# Fitting a minibinder to a YbaK domain

How can a small helical protein cover exposed hydrophobic side chains while satisfying the charges and backbone groups around them? That is the problem posed by this site on a bacterial YbaK/aminoacyl-tRNA synthetase-associated domain-containing protein.

Target sequence: MSVERVREYFRGKGIEERILEFDVSSATVELAAKALHCEGKRIAKTLSFHVGDRVILIVTAGDAKIDNQKYKSQFGAKARMLSCDEAELLTGHPVGGVCPFAVNDGVDVYLDQSLRRFETVFPACGSSNSAIELTAEELEEHSDSLGWVDVCKGWK

Starting binder, 79 residues: DDDELFEEILREIRELRRRYLEEGGLSREEIARILAYLEQYLDMFGDDDDDDDDGDAGRYIIEEIYRFRQSFIAALNAN

Predicted structure:
Amino acid sequence: MSVERVREYFRGKGIEERILEFDVSSATVELAAKALHCEGKRIAKTLSFHVGDRVILIVTAGDAKIDNQKYKSQFGAKARMLSCDEAELLTGHPVGGVCPFAVNDGVDVYLDQSLRRFETVFPACGSSNSAIELTAEELEEHSDSLGWVDVCKGWK
Amino acid sequence: DDDELFEEILREIRELRRRYLEEGGLSREEIARILAYLEQYLDMFGDDDDDDDDGDAGRYIIEEIYRFRQSFIAALNAN
Repeated sequence: MSVERVREYFRGKGIEERILEFDVSSATVELAAKALHCEGKRIAKTLSFHVGDRVILIVTAGDAKIDNQKYKSQFGAKARMLSCDEAELLTGHPVGGVCPFAVNDGVDVYLDQSLRRFETVFPACGSSNSAIELTAEELEEHSDSLGWVDVCKGWK
Repeated sequence: DDDELFEEILREIRELRRRYLEEGGLSREEIARILAYLEQYLDMFGDDDDDDDDGDAGRYIIEEIYRFRQSFIAALNAN
């Protein structure tokens, strides 16, 4: 999966020109914030998990961490991350470029409340050196999310 | 079963380290992939001041992740 696949996905939505690509890595919150010259909390990171037979993505703010009790209350099980090899196979995006756009069929996307603090946030676009600036509403629309959850701590 | 999960995670982190440190040079894409994956584990295992149902195994995993992560960030910043 490459930034070109996400670009084609966004071309169907009319926003492919908004993708930002960097000369440097943006694979972590710290690196992305440096590349974008923004606060790390405005970076939208995407985490991947098993929930039984389901694969889910949760998009969170850069300063947010999973709260295991909130996660368990929401999903009925303890958090279990996808392995490095599973991430690409099951989500359609390699680790380092996991994002909620152009994901494999059957992957469920959730958005964490921590993102709603900001007018815009910066999710990745399928590579370790790309991002896009979206409002919370645009992120919800373009990720085809199942909705907003409250499963993080450390962001209030 | 939590002990088995933590041991599985630790095995995976160590194998990633072995593959990239022992099997030759690391491309920028390979380094970025490892860093993103390690960041996910850091998101799971929080600060010292949170409740830590993870116990000693969780703390050990966090220390291994930090050590490994710092070396790869330095490699990315070298160029």

All structures and binding changes here are computed predictions, not measurements. Residues belong to the binder unless marked as the target's.

## Round 1

Problem. Is the Arg28→Val + Met44→Trp variant predicted to bind less well than the starting design?

Solution. No, about as well. In helix 2, Met44 rests against target Ala79 and Met81, while the larger tryptophan also reaches target Phe49, Ile66 and Arg80. Val28 gives up arginine's faint contacts. The wider reach brings no net gain, so the starting design stays.

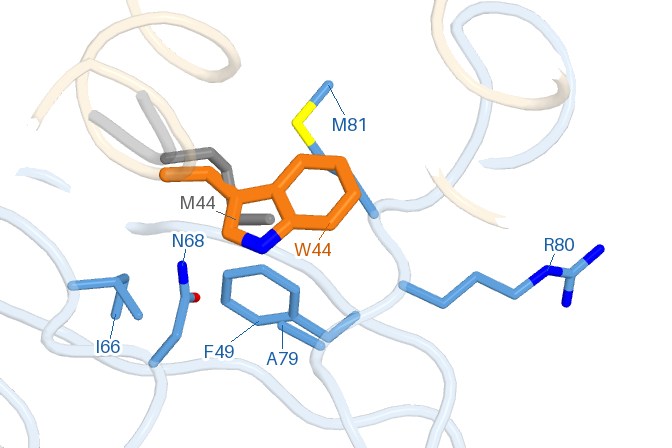
Met44→Trp near target Phe49, Ile66 and Met81, with the old side chain gray, the new one orange and target residues blue. Only one of the repeated predictions is pictured each time, with dashes for its possible hydrogen bonds; a bond that most other predictions lack is treated as absent in the text.

## Round 2

Problem. What does Asp50→Gly do to binding?

Solution. Nothing notable; predicted binding holds steady. The binder's loop loses a salt bridge to target Lys153, perhaps worth little in so flexible a segment. Asp50 stays.

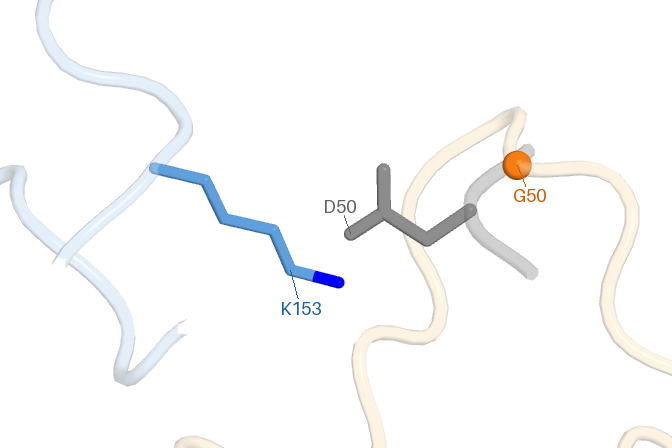
Asp50→Gly beside target Lys153.

## Round 3

Problem. Comment on whether Glu12→Met + Glu39→Ser favours or disfavours binding.

Solution. It is predicted to do neither, and is set aside. In helix 1, position 12 trades contact with target Ser83 for a graze of target Cys84. In helix 2, the short serine loses most of glutamate's packing and its hydrogen bond to the backbone of target Val29. New bonds from Tyr37 and Gln40 to the target backbone may compensate.

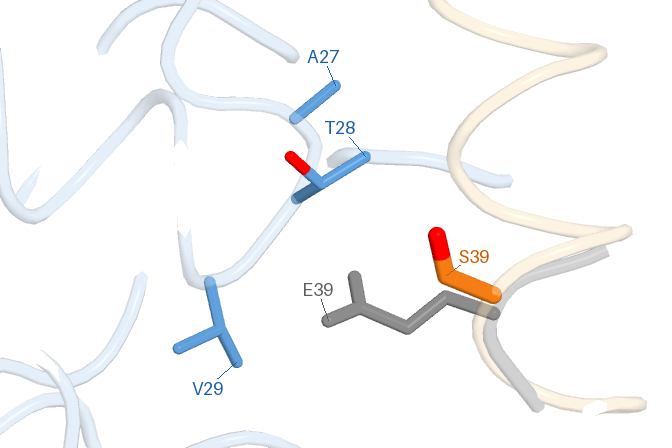
Glu39→Ser beside target Ala27, Thr28 and Val29.

## Round 4

Problem. Is the Arg28→Met variant expected to bind less well than the best design so far?

Solution. No, just as well. Arginine only brushes target Val24 and Ser25, and methionine, like valine earlier, finds no lasting partner. The position appears peripheral, and Arg28 remains.

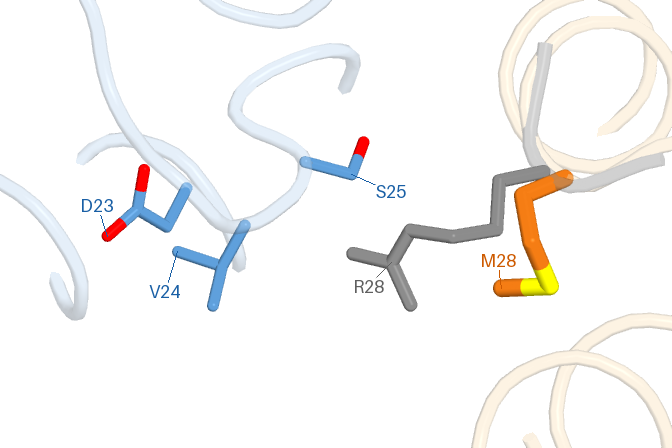
Arg28→Met near target Asp23, Val24 and Ser25.

## Round 5

Problem. What does Met44→Val do to binding?

Solution. It strengthens predicted binding and is carried forward. Position 44 keeps target Met81 but exchanges target Ala79 for the target's strand residue Phe49. Phe45 also meets target Met81, while Gln40 leaves it. A compact, branched side chain may seat the helix better on this hydrophobic patch than methionine or tryptophan does.

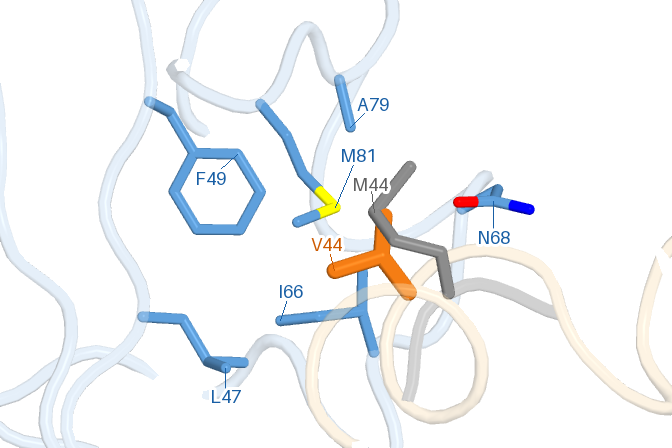
Met44→Val among target Phe49, Ala79 and Met81.

## Round 6

Problem. Comment on whether Tyr41→Trp + Val44→Met favours or disfavours binding.

Solution. It disfavours predicted binding and is dropped. Both original side chains touch target Met81, but the variant cannot be placed reliably, so its contacts are unknown. Undoing the valine probably costs something, and tryptophan's share cannot be separated.

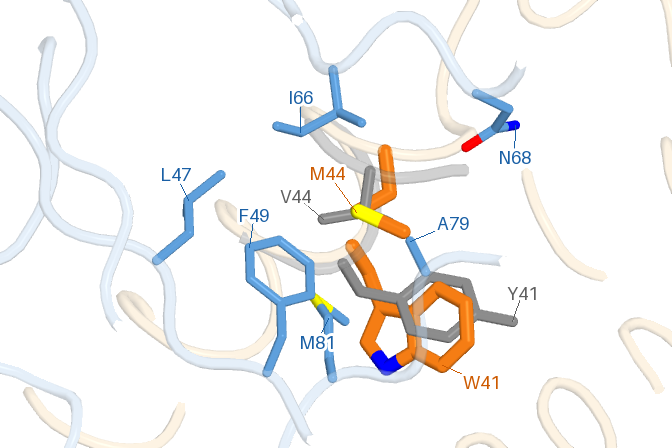
Tyr41→Trp + Val44→Met with target Leu47, Phe49 and Met81.

## Round 7

Problem. Is the Ala32→Leu + Gln40→Asn variant predicted to bind less well than the best design so far?

Solution. No, it is predicted to bind better, and both helix 2 mutations are kept. Leu32 adds a light touch on target Leu31, and the shorter amide at position 40 still lies against target Leu47. Elsewhere, Arg19 gains a salt bridge to target Asp85, while Glu29 and Ala36 lose contacts. These shifts do not clearly explain the gain.

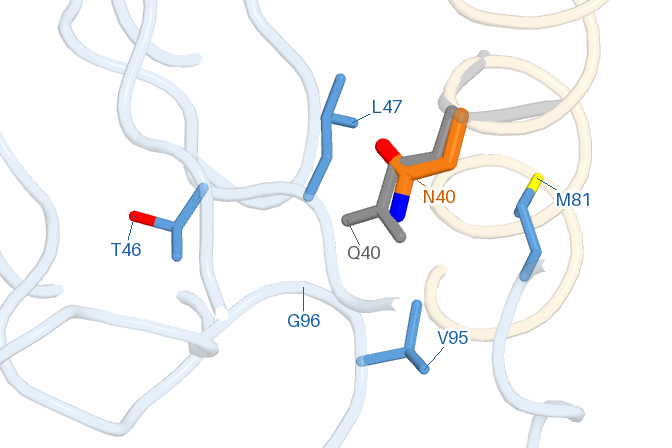
Gln40→Asn near target Leu47, Met81 and Val95.

## Round 8

Problem. What does Glu12→Met + Phe45→Tyr do to binding?

Solution. Modelled binding holds steady, and neither mutation is kept. Near the end of helix 2, Tyr45 retains contact with target Met81 and adds hydrogen bonds to the backbone of target Ala79 and Met81. Met12 loses target Ser83, however, and Glu8 and Arg19 lose salt bridges as Arg33 gains one. The effects may cancel.

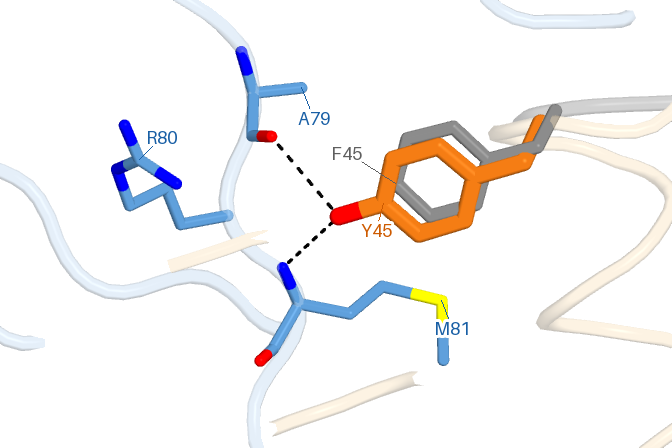
Phe45→Tyr beside target Ala79, Arg80 and Met81.

## Round 9

Problem. Comment on whether Asp2→Met + Leu5→Tyr favours or disfavours binding.

Solution. It favours predicted binding, and both helix 1 mutations are adopted. Met2 replaces a salt bridge to target Lys78 with packing along target Lys78 and Arg80. Position 5 moves from target Lys78 to target Arg80 and hydrogen-bonds to the backbone of target Met81. Long basic side chains offer surface as well as charge, which this pair may exploit.

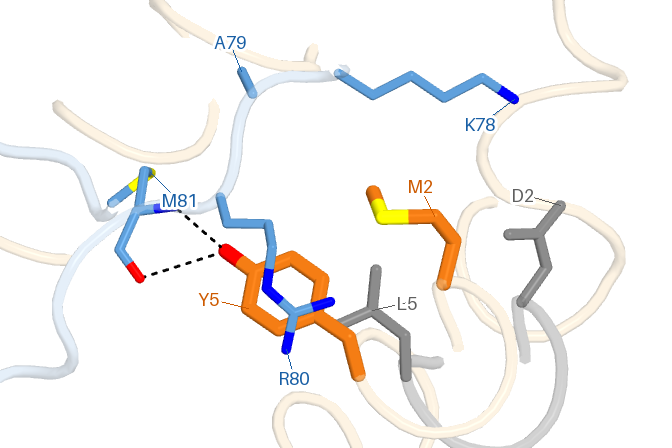
Asp2→Met + Leu5→Tyr near target Lys78, Arg80 and Met81, with the old binder overlaid on the new pose.

## Round 10

Problem. Is the Tyr5→Arg + Leu32→Val variant expected to bind less well than the best design so far?

Solution. Yes, less well, so it is discarded. Arg5 keeps the backbone hydrogen bond and pairs with target Glu86, but brings positive charge close to target Arg80. Valine, like leucine, contacts target Ser25. Repulsion is a plausible cause, though neither mutation is tested alone.

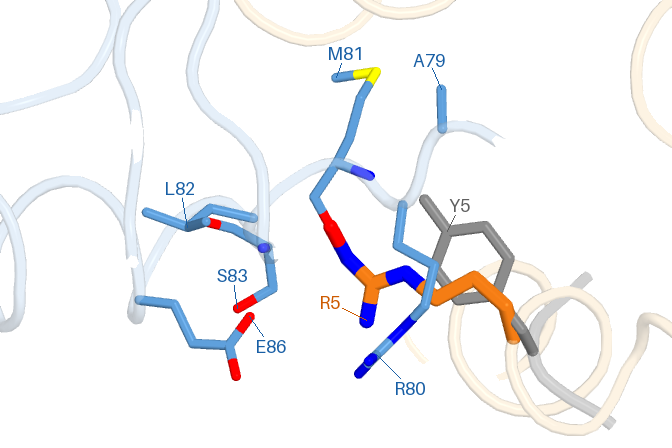
Tyr5→Arg near target Arg80, Met81 and Glu86.

## Round 11

Problem. What does Met2→Leu + Asp47→Thr do to binding?

Solution. It weakens predicted binding and is not retained. Leu2 reaches target Lys78 but not target Arg80. In the loop, threonine removes a negative charge lying loosely near target Lys65 and Lys153, and Asp53 loses its salt bridge to target Lys78. Reduced packing, weaker attraction or both could be responsible.

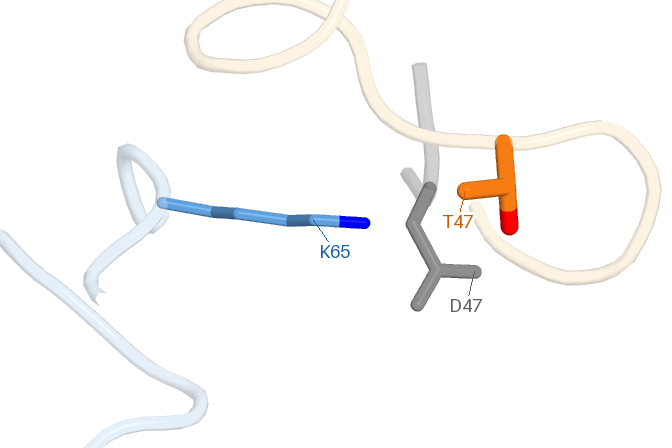
Asp47→Thr beside target Lys65.

## Round 12

Problem. Comment on whether Arg33→Trp favours or disfavours binding.

Solution. It disfavours computed binding, so Arg33 stays in helix 2. Either side chain lies against target Cys84 and Val95, but with tryptophan Met2, Leu35 and Val44 all lose contacts, although Glu12 gains a hydrogen bond. The rigid ring may shift the whole binder where flexible arginine adapts.

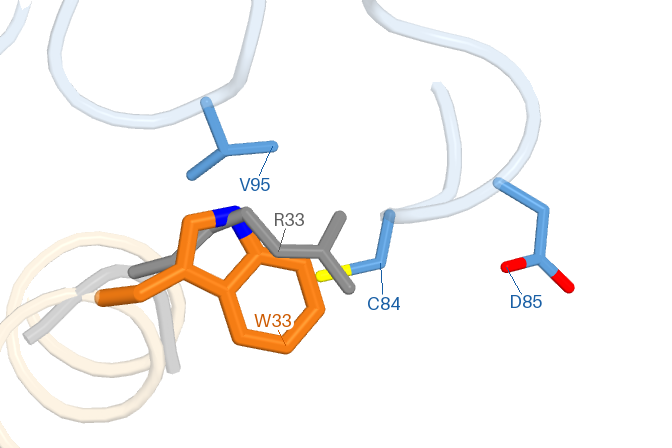
Arg33→Trp near target Cys84, Asp85 and Val95.

## Round 13

Problem. Is the Tyr41→Met + Asp48→Asn variant predicted to bind less well than the best design so far?

Solution. No, about equally well. Met41 preserves contact with target Met81. In the loop, where aspartate has no regular partner, Asn48 hydrogen-bonds to target Lys153 and the backbone of target Ile66 and Asn68. Packing lost by Met2, Leu35 and Phe45 may offset this, and the pair is left behind.

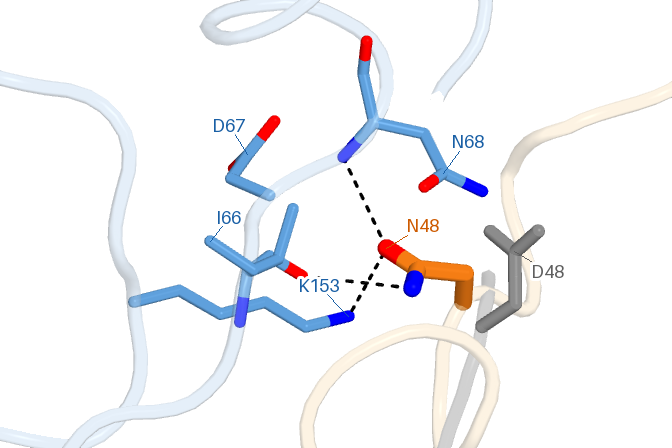
Asp48→Asn near target Ile66, Asn68 and Lys153.

## Round 14

Problem. What does Leu32→Ile do to binding?

Solution. Nothing notable is predicted. Leucine rests on target Ser25, whereas its isomer skims target Ser25, Ala27 and Ser128. These loops seem to tolerate either shape, and Leu32 stays.

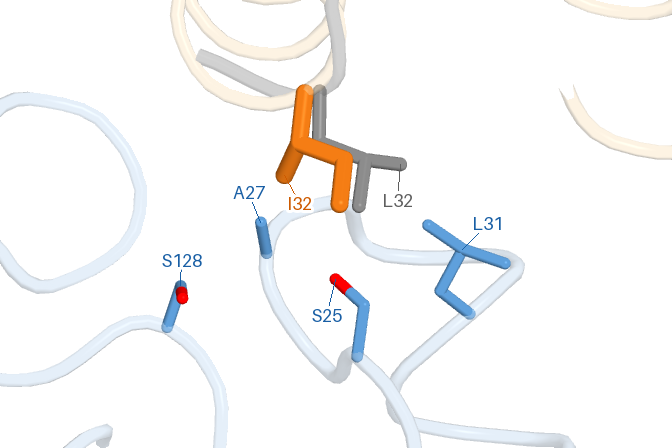
Leu32→Ile near target Ser25, Ala27 and Ser128.

## Round 15

Problem. Comment on whether Tyr20→Ala + Tyr41→Phe + Phe45→Tyr favours or disfavours binding.

Solution. It favours predicted binding, and all three are kept. Position 20 in helix 1 makes no lasting contact either way. Phe41 sheds a hydroxyl while staying on target Met81, and Tyr45 again bonds to the backbone of target Ala79 and Met81. Ile9 and Glu12 gain contacts with target Ser83 and Cys84, respectively. Placing a hydroxyl where backbone partners are available may help, but Tyr45 brings no net gain alongside Met12 in round 8, so credit belongs to the combination.

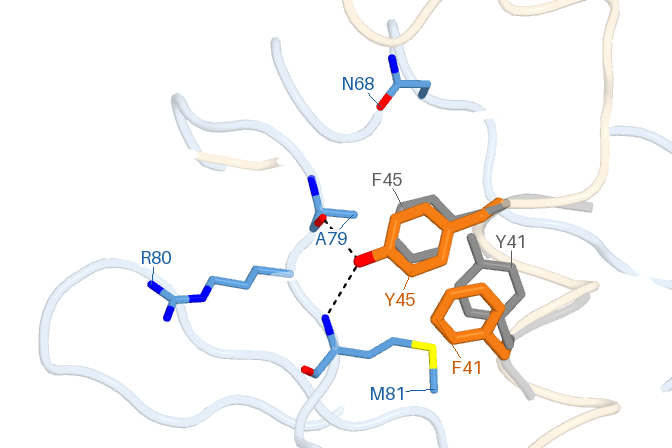
Tyr41→Phe + Phe45→Tyr around target Ala79, Arg80 and Met81.

## Round 16

Problem. Is the Ile31→Lys + Asn79→Glu variant expected to bind less well than the best design so far?

Solution. No, just as well. Neither position 31 in helix 2 nor the binder's last residue engages the target, before or after, which probably explains why the new charges matter little. Neither is adopted.

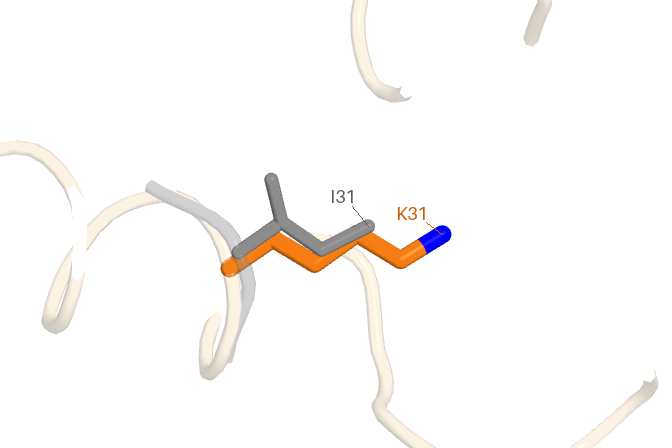
Ile31→Lys, with no target residue near enough to show.

## Round 17

Problem. What does Asp56→Pro do to binding?

Solution. Predicted binding is essentially unchanged. Proline restricts the backbone, but this helix 3 position holds no target contact with either residue. Asp56 remains.

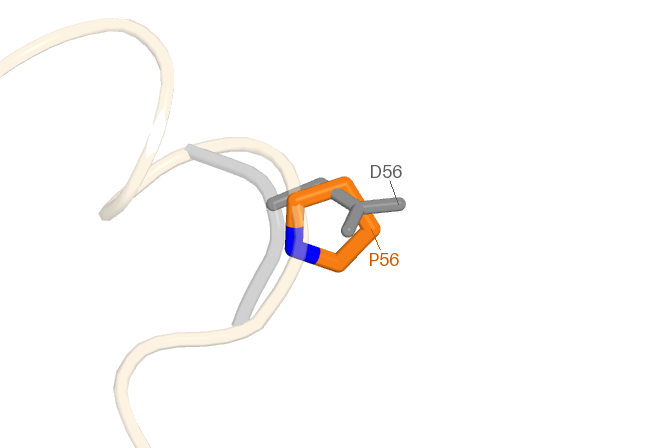
Asp56→Pro, with no target residue close enough to draw.

## The resulting design

The best design overall comes from round 15, with a confidently modelled interface and far better predicted binding than the start. It carries Asp2→Met + Leu5→Tyr + Tyr20→Ala + Ala32→Leu + Gln40→Asn + Tyr41→Phe + Met44→Val + Phe45→Tyr.

Final sequence: DMDEYFEEILREIRELRRRALEEGGLSREEILRILAYLENFLDVYGDDDDDDDDGDAGRYIIEEIYRFRQSFIAALNAN

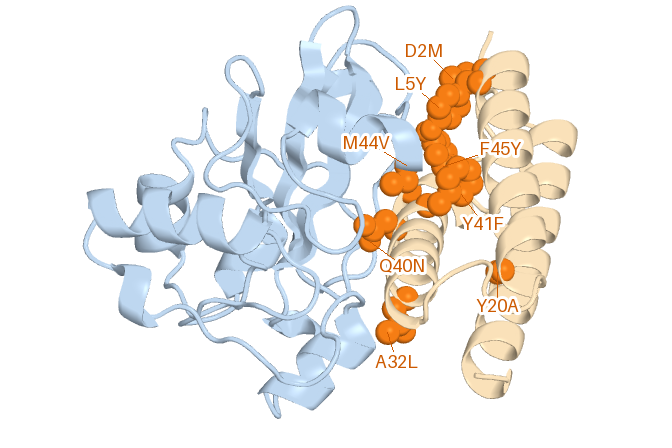
The final complex, with the target pale blue, the binder pale orange and the mutated side chains as orange spheres.

## What this target wants

The predictions favour a hydrophobic centre around target Met81, covered by aromatic residues at binder positions 37, 41 and 45. Beside them, compact Val44 reaches target Phe49 and Ile66, and is the only mutation shown to help on its own. Tyr5, Tyr37 and Tyr45 combine packing with hydrogen bonds to the backbone between target Ala79 and Leu82.

Around that centre, the favoured design lays Met2 and Tyr5 along target Lys78 and Arg80, and combines Leu32 with Asn40, which sits on target Leu47. Asp43, never varied, pairs with target Lys45, and the acidic loop faces target Lys153, although the Asp50 salt bridge appears dispensable.

The predictions argue against tryptophan at position 33. Less certainly, because the mutations come in pairs, they also discourage arginine at 5 with valine at 32, leucine at 2 with threonine at 47, and tryptophan at 41 with methionine at 44. Mutations at positions with little or no target contact, such as 28, 31, 56 and 79, offer no predicted benefit.